A small binder has to pay for stripping water from a protein surface, and that surface offers a mix of greasy side chains, charges and backbone groups, each needing a different kind of partner. Here the surface belongs to a UBC core domain-containing protein from Rotaria sordida, and the binder is a 71-residue miniprotein. Every structure and every effect on binding below comes from computational prediction, not measurement.

The target sequence is: MQPPEVIITTPIHHPNVNEKNRLCDKRLNATSLWNNTTTLIEVLEIIVDALDNPKANDSPVNTDVAKEFTQQPAEYERKATAMIQKNGLPRS

The starting binder is: MEEETNWLEITVEIWRILSPKPKGGKRELYYIPIYVKVPGDEDPEEVQEQIQEYLEKRRERLLERLRKLLS

Predicted starting complex, target first:
């Protein structure tokens, strides 16, 4: 399977999602860790893991958010939570 | 002019524990719709079944973790 392009259609505040809503992760990048034997389910696992575990030092695509994540974690959490509450689909 | 990639739109459940506050705080799960551009020739209905099976298993694990955090 060729490397997928992952677009997060819900606006979120995340160091690994750029202004065009693309999720950037080494595991999905053909010049890094992507393996074309990777299945779609494994892609989903990578996406979920990347969203749940922001990486400020490994693959920061949004350097301003990555600095906030590292230097002001409470402010980062507040903004990330607010955007998910605003734009995400509630479960409960 | 047949350079097209099939696009699959999926909805992925994302766990966010909104706050580590144990009392009076809010703990919620959120869905975030995700659009994934998947190359080529997969059968969309078969792929969607695999995705739903994965998401169901993940939901069970997330609910179990949430129950532990609330107890």

Each design is built on the running best and compared with it. Changes are always in the binder.

The first design combines R16->K in the first strand, Y31->F in the second and V47->T in the helix. The starting binder has no reliable placement on the target, so the old residues have no known partners. The design ranks about the same and is not kept. Its placement is just as uncertain, which leaves little to learn about these positions.

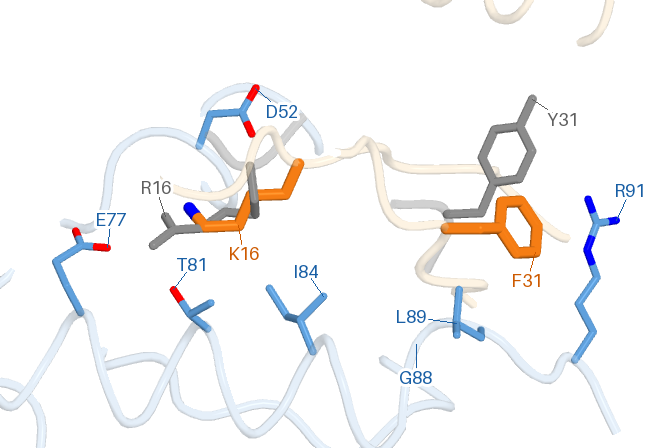
Y31->F and R16->K near target D52, I84, L89 and R91, with old side chains in gray, new ones in orange and target residues in blue. Dashes in these pictures mark polar contacts in a single prediction; the text counts only contacts that most of the models share.

Next comes I34->V in the second strand, again with no dependable contacts for the old residue. This ranks better and becomes the running best. The binder now has a defined position, with V34 against target I8. Valine keeps the beta branching that suits a strand, and being a methylene smaller may let it sit closer to the target.

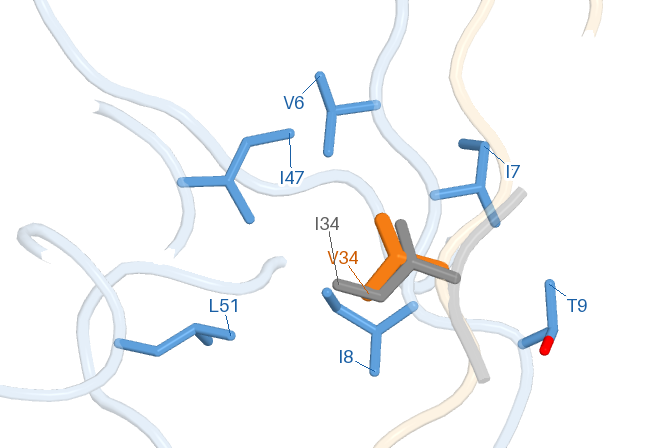
I34->V beside target V6, I7, I8 and T9.

Y31->A removes a ring that rests on target P90. The change is predicted to stabilize the complex and is carried forward. A31 touches target L89 and makes a backbone hydrogen bond with it. Binder L29 gains backbone pairing and packing with target R91, and binder E13 forms a salt bridge to the same arginine, though binder V12 leaves target L44. The ring probably kept the strand from lying along the target's C-terminal tail.

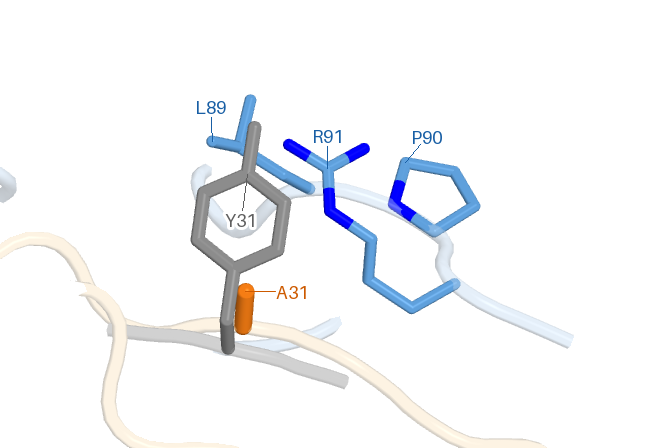
Y31->A with target L89, P90 and R91.

E42->K reverses the charge of a loop residue that only grazes target T37. The ranking is essentially unchanged, so E42 stays. The lysine finds no lasting partner, suggesting that charge matters little at this fringe.

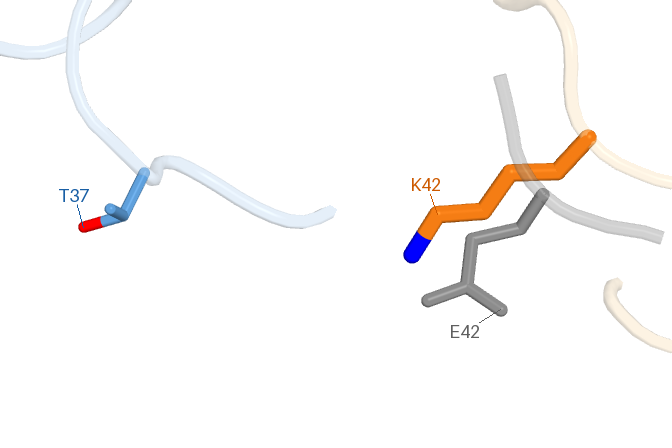
E42->K near target T37.

K21->L, Y30->F and G40->T are tried together. Loop residues K21 and G40 have no persistent contact, while Y30, in the second strand, covers target I84, Q85, G88, L89 and P90. The design ranks better, and all three changes join the running best. L21 reaches target T81, F30 covers the same patch as the tyrosine, and T40 stays off the target. Binder L8 also takes over from I10 against target L40. Extra nonpolar contact may help, but no one change can be credited.

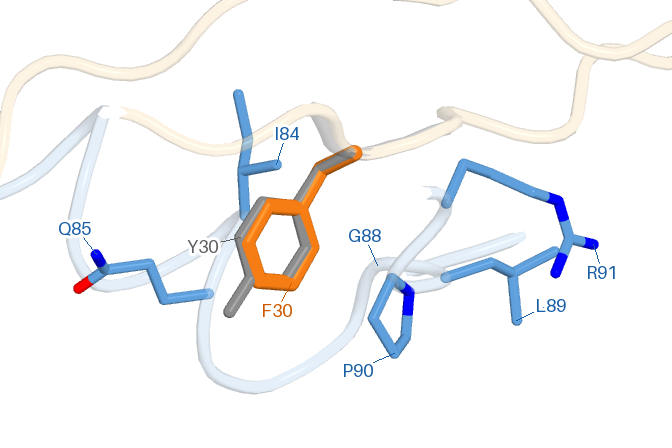
Y30->F among target I84, Q85, G88, L89 and P90.

V36->L enlarges a second-strand residue that lightly brushes target E5, L40 and I47. It is predicted to destabilize the complex, and the running best stands. L36 does pack against target V6, but binder L8 loses target L40, and binder L29 loses its hydrogen bond and packing with target S92. The local gain apparently costs some fit elsewhere.

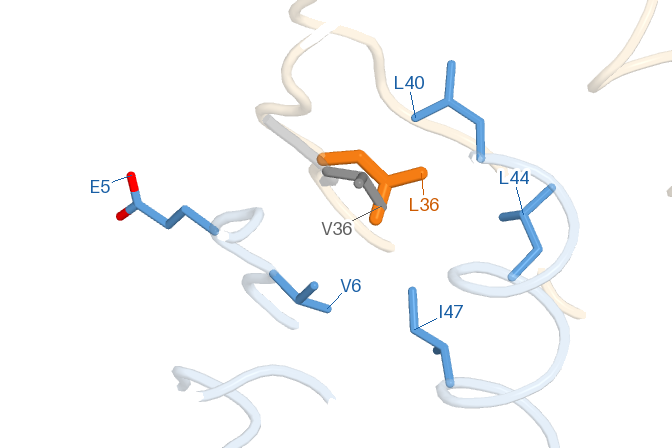
V36->L with target E5, V6, L40 and I47.

Y35->I alters a strand residue that both pairs with the backbone of target I7 and lies against that residue. The result ranks about level and is not adopted. I35 keeps the backbone bond and shifts its packing to target T9, while peripheral contacts come and go. The ring seems dispensable when another good strand former takes its place.

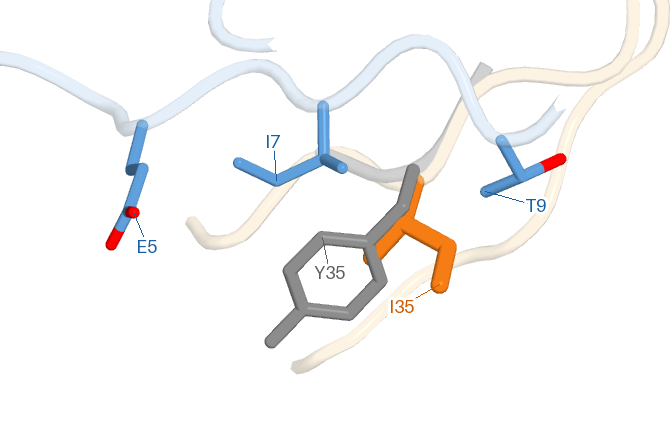
Y35->I across from target E5, I7 and T9.

Another design makes S19->P in a loop, with Y54->F and R59->E in the helix. S19 skims target T81 and Q85, Y54 lies on target I41, L44 and E45, and R59 has no regular partner. It ranks far worse and is dropped. F54 adds target V48 and E59 forms a salt bridge with target R91, yet binder L29 loses target S92 and binder F30 loses target L89. P19 hardly reaches target T81, and its rigid backbone may distort the loop, though the cause is not isolated.

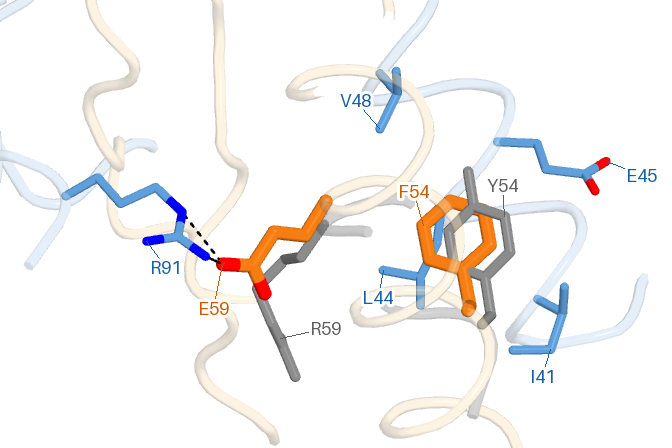
Y54->F and R59->E with target I41, L44, E45, V48 and R91.

W7->I, V36->R and I51->M involve a loop residue touching target Q2, the lightly engaged strand valine, and a helix residue on target L40 and L44. Together they are predicted to destabilize the complex greatly, and none is kept. The binder no longer has a trustworthy placement. A long, charged arginine in a largely nonpolar spot is a plausible cause, but the other changes may contribute.

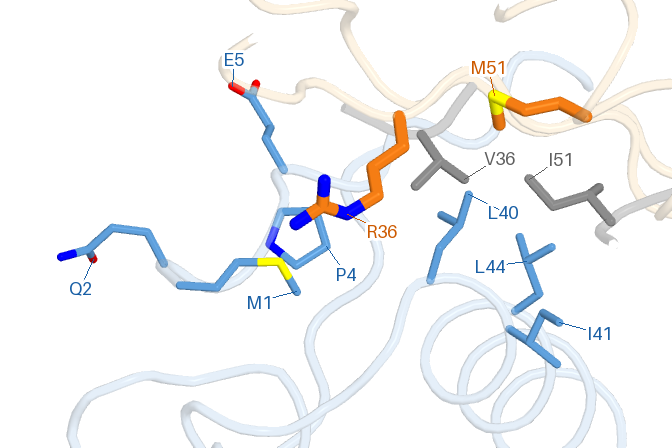
V36->R and I51->M near target P4, E5, L40 and L44.

L8->E, R16->F and K37->Y all fall in the strands. L8 contacts target L40, R16 forms a salt bridge with target D52, and K37 pairs with the backbone of target E5. This set ranks far worse and is discarded. E8 has no stable contact, F16 lies against target L51 and D52, and Y37 keeps the backbone bond while adding target I7. The new aromatic packing probably cannot repay the loss of both a salt bridge and a hydrophobic contact.

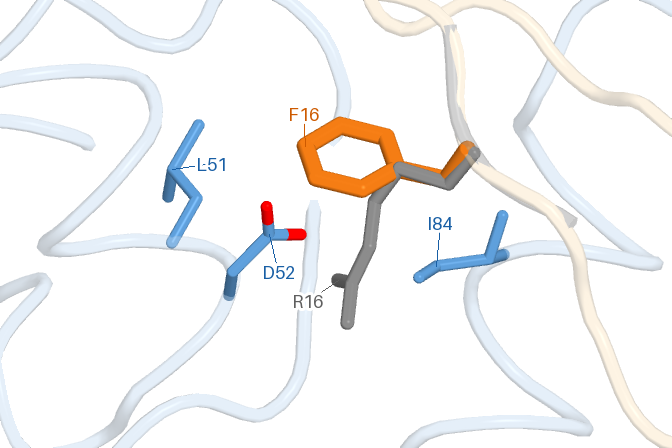
R16->F with target L51, D52 and I84.

With E13->D, R16->H and Y35->N, the old residues are the salt-bridge partners of target R91 and D52, and the tyrosine on target I7. The design ranks worse, leaving the running best in place. D13 makes no lasting contact, and binder L29 loses its backbone bonds to the tail. H16 touches target L51 and offers D52 a hydrogen bond, while N35 keeps only its backbone pairing. Aspartate may simply be too short to reach R91, and asparagine is a poorer strand former than tyrosine or isoleucine.

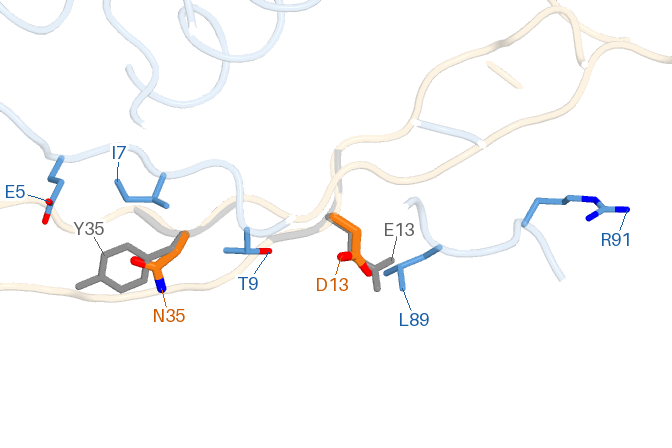
Y35->N and E13->D with target I7, T9, L89 and R91.

E4->Q, E13->L and R16->Q neutralize a loop glutamate with no steady partner and those same salt-bridging residues. The changes are predicted to destabilize the complex and are set aside. Q4 remains unengaged, L13 just brushes target L89, and Q16 hydrogen-bonds to target D52. Binder L29 and F30 also lose some tail contacts. Neutral groups seem poor substitutes for these charge pairs, although their separate worth is unknown.

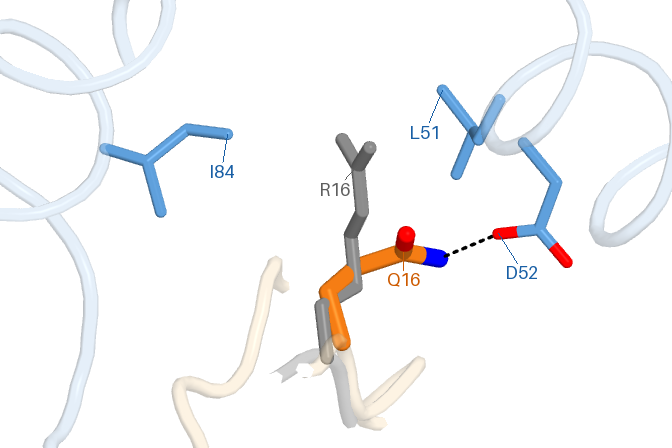
R16->Q with target L51, D52 and I84.

L18->I, I32->R and P39->T follow. In the strands, L18 rests on target T81, I84 and Q85, and I32 on target I84, while loop residue P39 touches target W34. The design ranks far worse and is not retained. The binder shifts: I18 only skims target Q85, R32 lies on target I84 and G88, and T39 hydrogen-bonds to target E5. The salt bridge from binder E13 to target R91 disappears. Disturbed hydrophobic packing around I84 could explain the move.

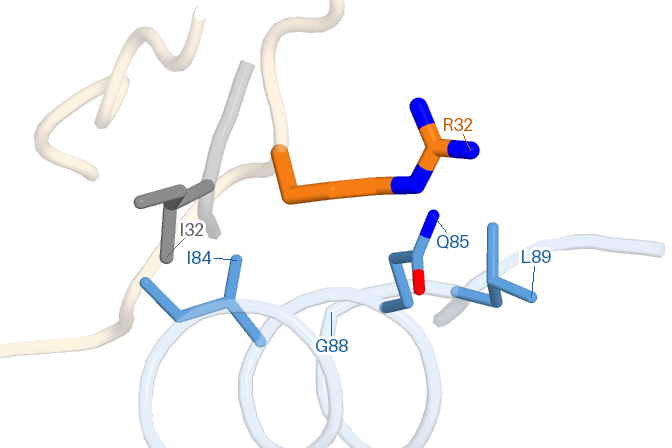
I32->R with target I84, Q85, G88 and L89, the old binder overlaid on the new pose.

In L29->E, Q50->K and Y54->L, the strand leucine grips target R91 and S92. In the helix, Q50 touches target I41 and Y54 covers target I41, L44 and E45. The combination ranks worse and goes no further. E29 keeps its backbone pairing with R91 and adds a salt bridge, but gives up S92. K50 and L54 keep their partners, while binder I14 loses target V48 and binder A31 loses target L89. The added charge pair may be worth less than the lost packing.

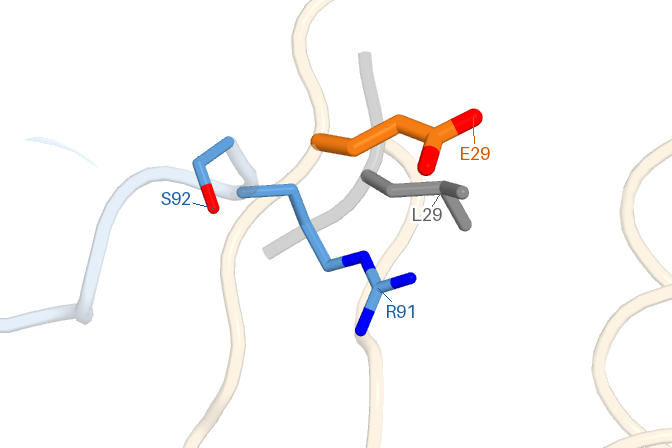
L29->E with target R91 and S92.

L18->H, V47->R and Y54->D put polar groups in place of the strand leucine on target T81, I84 and Q85, the helix valine on target L40, and the tyrosine on target I41, L44 and E45. This is predicted to destabilize the complex severely, so the running best holds. H18 moves to target A80 and T81, hydrogen-bonding to the latter. R47 scarcely meets target L40 and I41, and D54 keeps only I41. Hydrophobic surface probably loses its cover, and D54 may also be repelled by target E45.

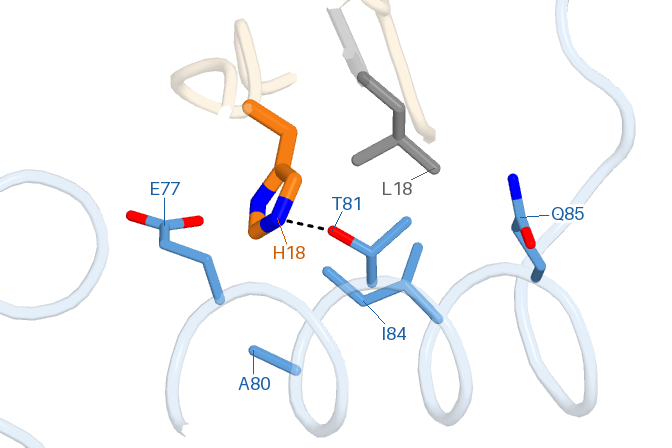
L18->H with target A80, T81, I84 and Q85.

V36->L now appears alongside the loop changes P39->Y and E42->M. V36 brushes target E5, L40 and I47, P39 touches target W34, and E42 has no lasting contact. The design ranks better and becomes the running best. L36 again meets target V6, Y39 takes over from binder W7 on target Q2, and M42 stays clear of the target. Binder L8 and V38 lose their contacts, but L29 keeps target S92. Since V36->L alone ranks worse on the same background, one or both loop changes must matter, perhaps by letting the strand accommodate leucine.

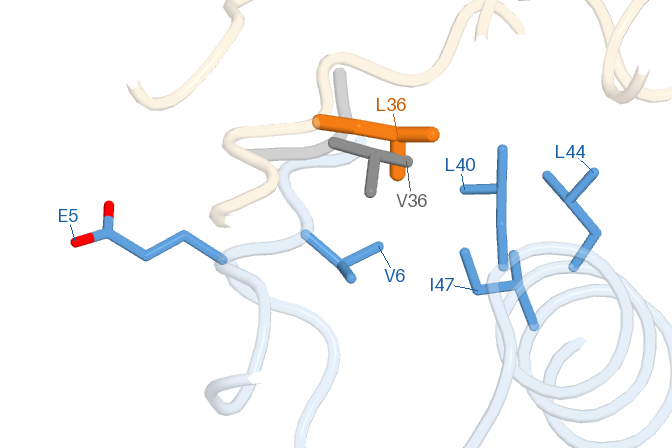
V36->L amid target E5, V6, L40, L44 and I47.

That design is the overall best. It ranks far better than the start and has a confidently predicted interface, carrying K21->L, Y30->F, Y31->A, I34->V, V36->L, P39->Y, G40->T and E42->M.

Its sequence is: MEEETNWLEITVEIWRILSPLPKGGKRELFAIPVYLKVYTDMDPEEVQEQIQEYLEKRRERLLERLRKLLS

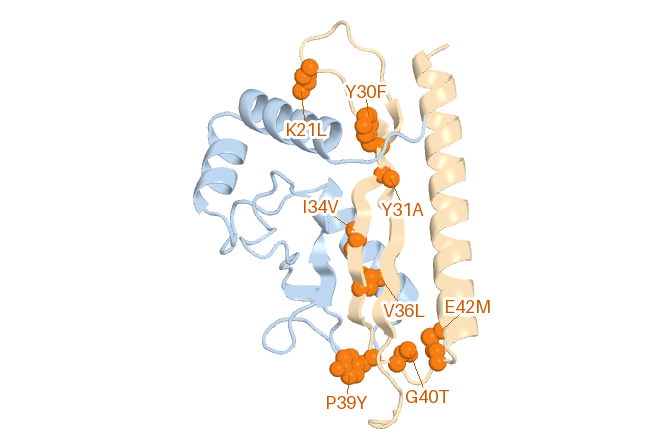
The final complex, with the target in pale blue, the binder in pale orange and side chains that differ from the start as orange spheres.

The predictions favor a binder whose second strand supplies backbone partners along the target: binder P33, Y35 and K37 pair with target T9, I7 and E5, and binder L29 and A31 with target R91 and L89. Side chains must leave room for this. The clearest single gains are alanine at 31 and valine at 34, while 35 accepts tyrosine or isoleucine. Leucine at 36 is favored only in company with the loop changes.

Around that strand, the predictions favor hydrophobic cover, with binder L18, F30 and I32 on target I84, binder I14 on target V48 and L51, and binder V47, I51 and Y54 over target L40, I41 and L44. They also favor long charged side chains, with binder E13 reaching target R91 and binder R16 and R58 reaching target D52. Avoid a bulky ring at 31, polar or charged groups in the hydrophobic patches, and shortened or neutralized salt-bridge partners, bearing in mind that the last two warnings rest on combined changes. A new contact is not enough if the hold on the target's tail loosens in return.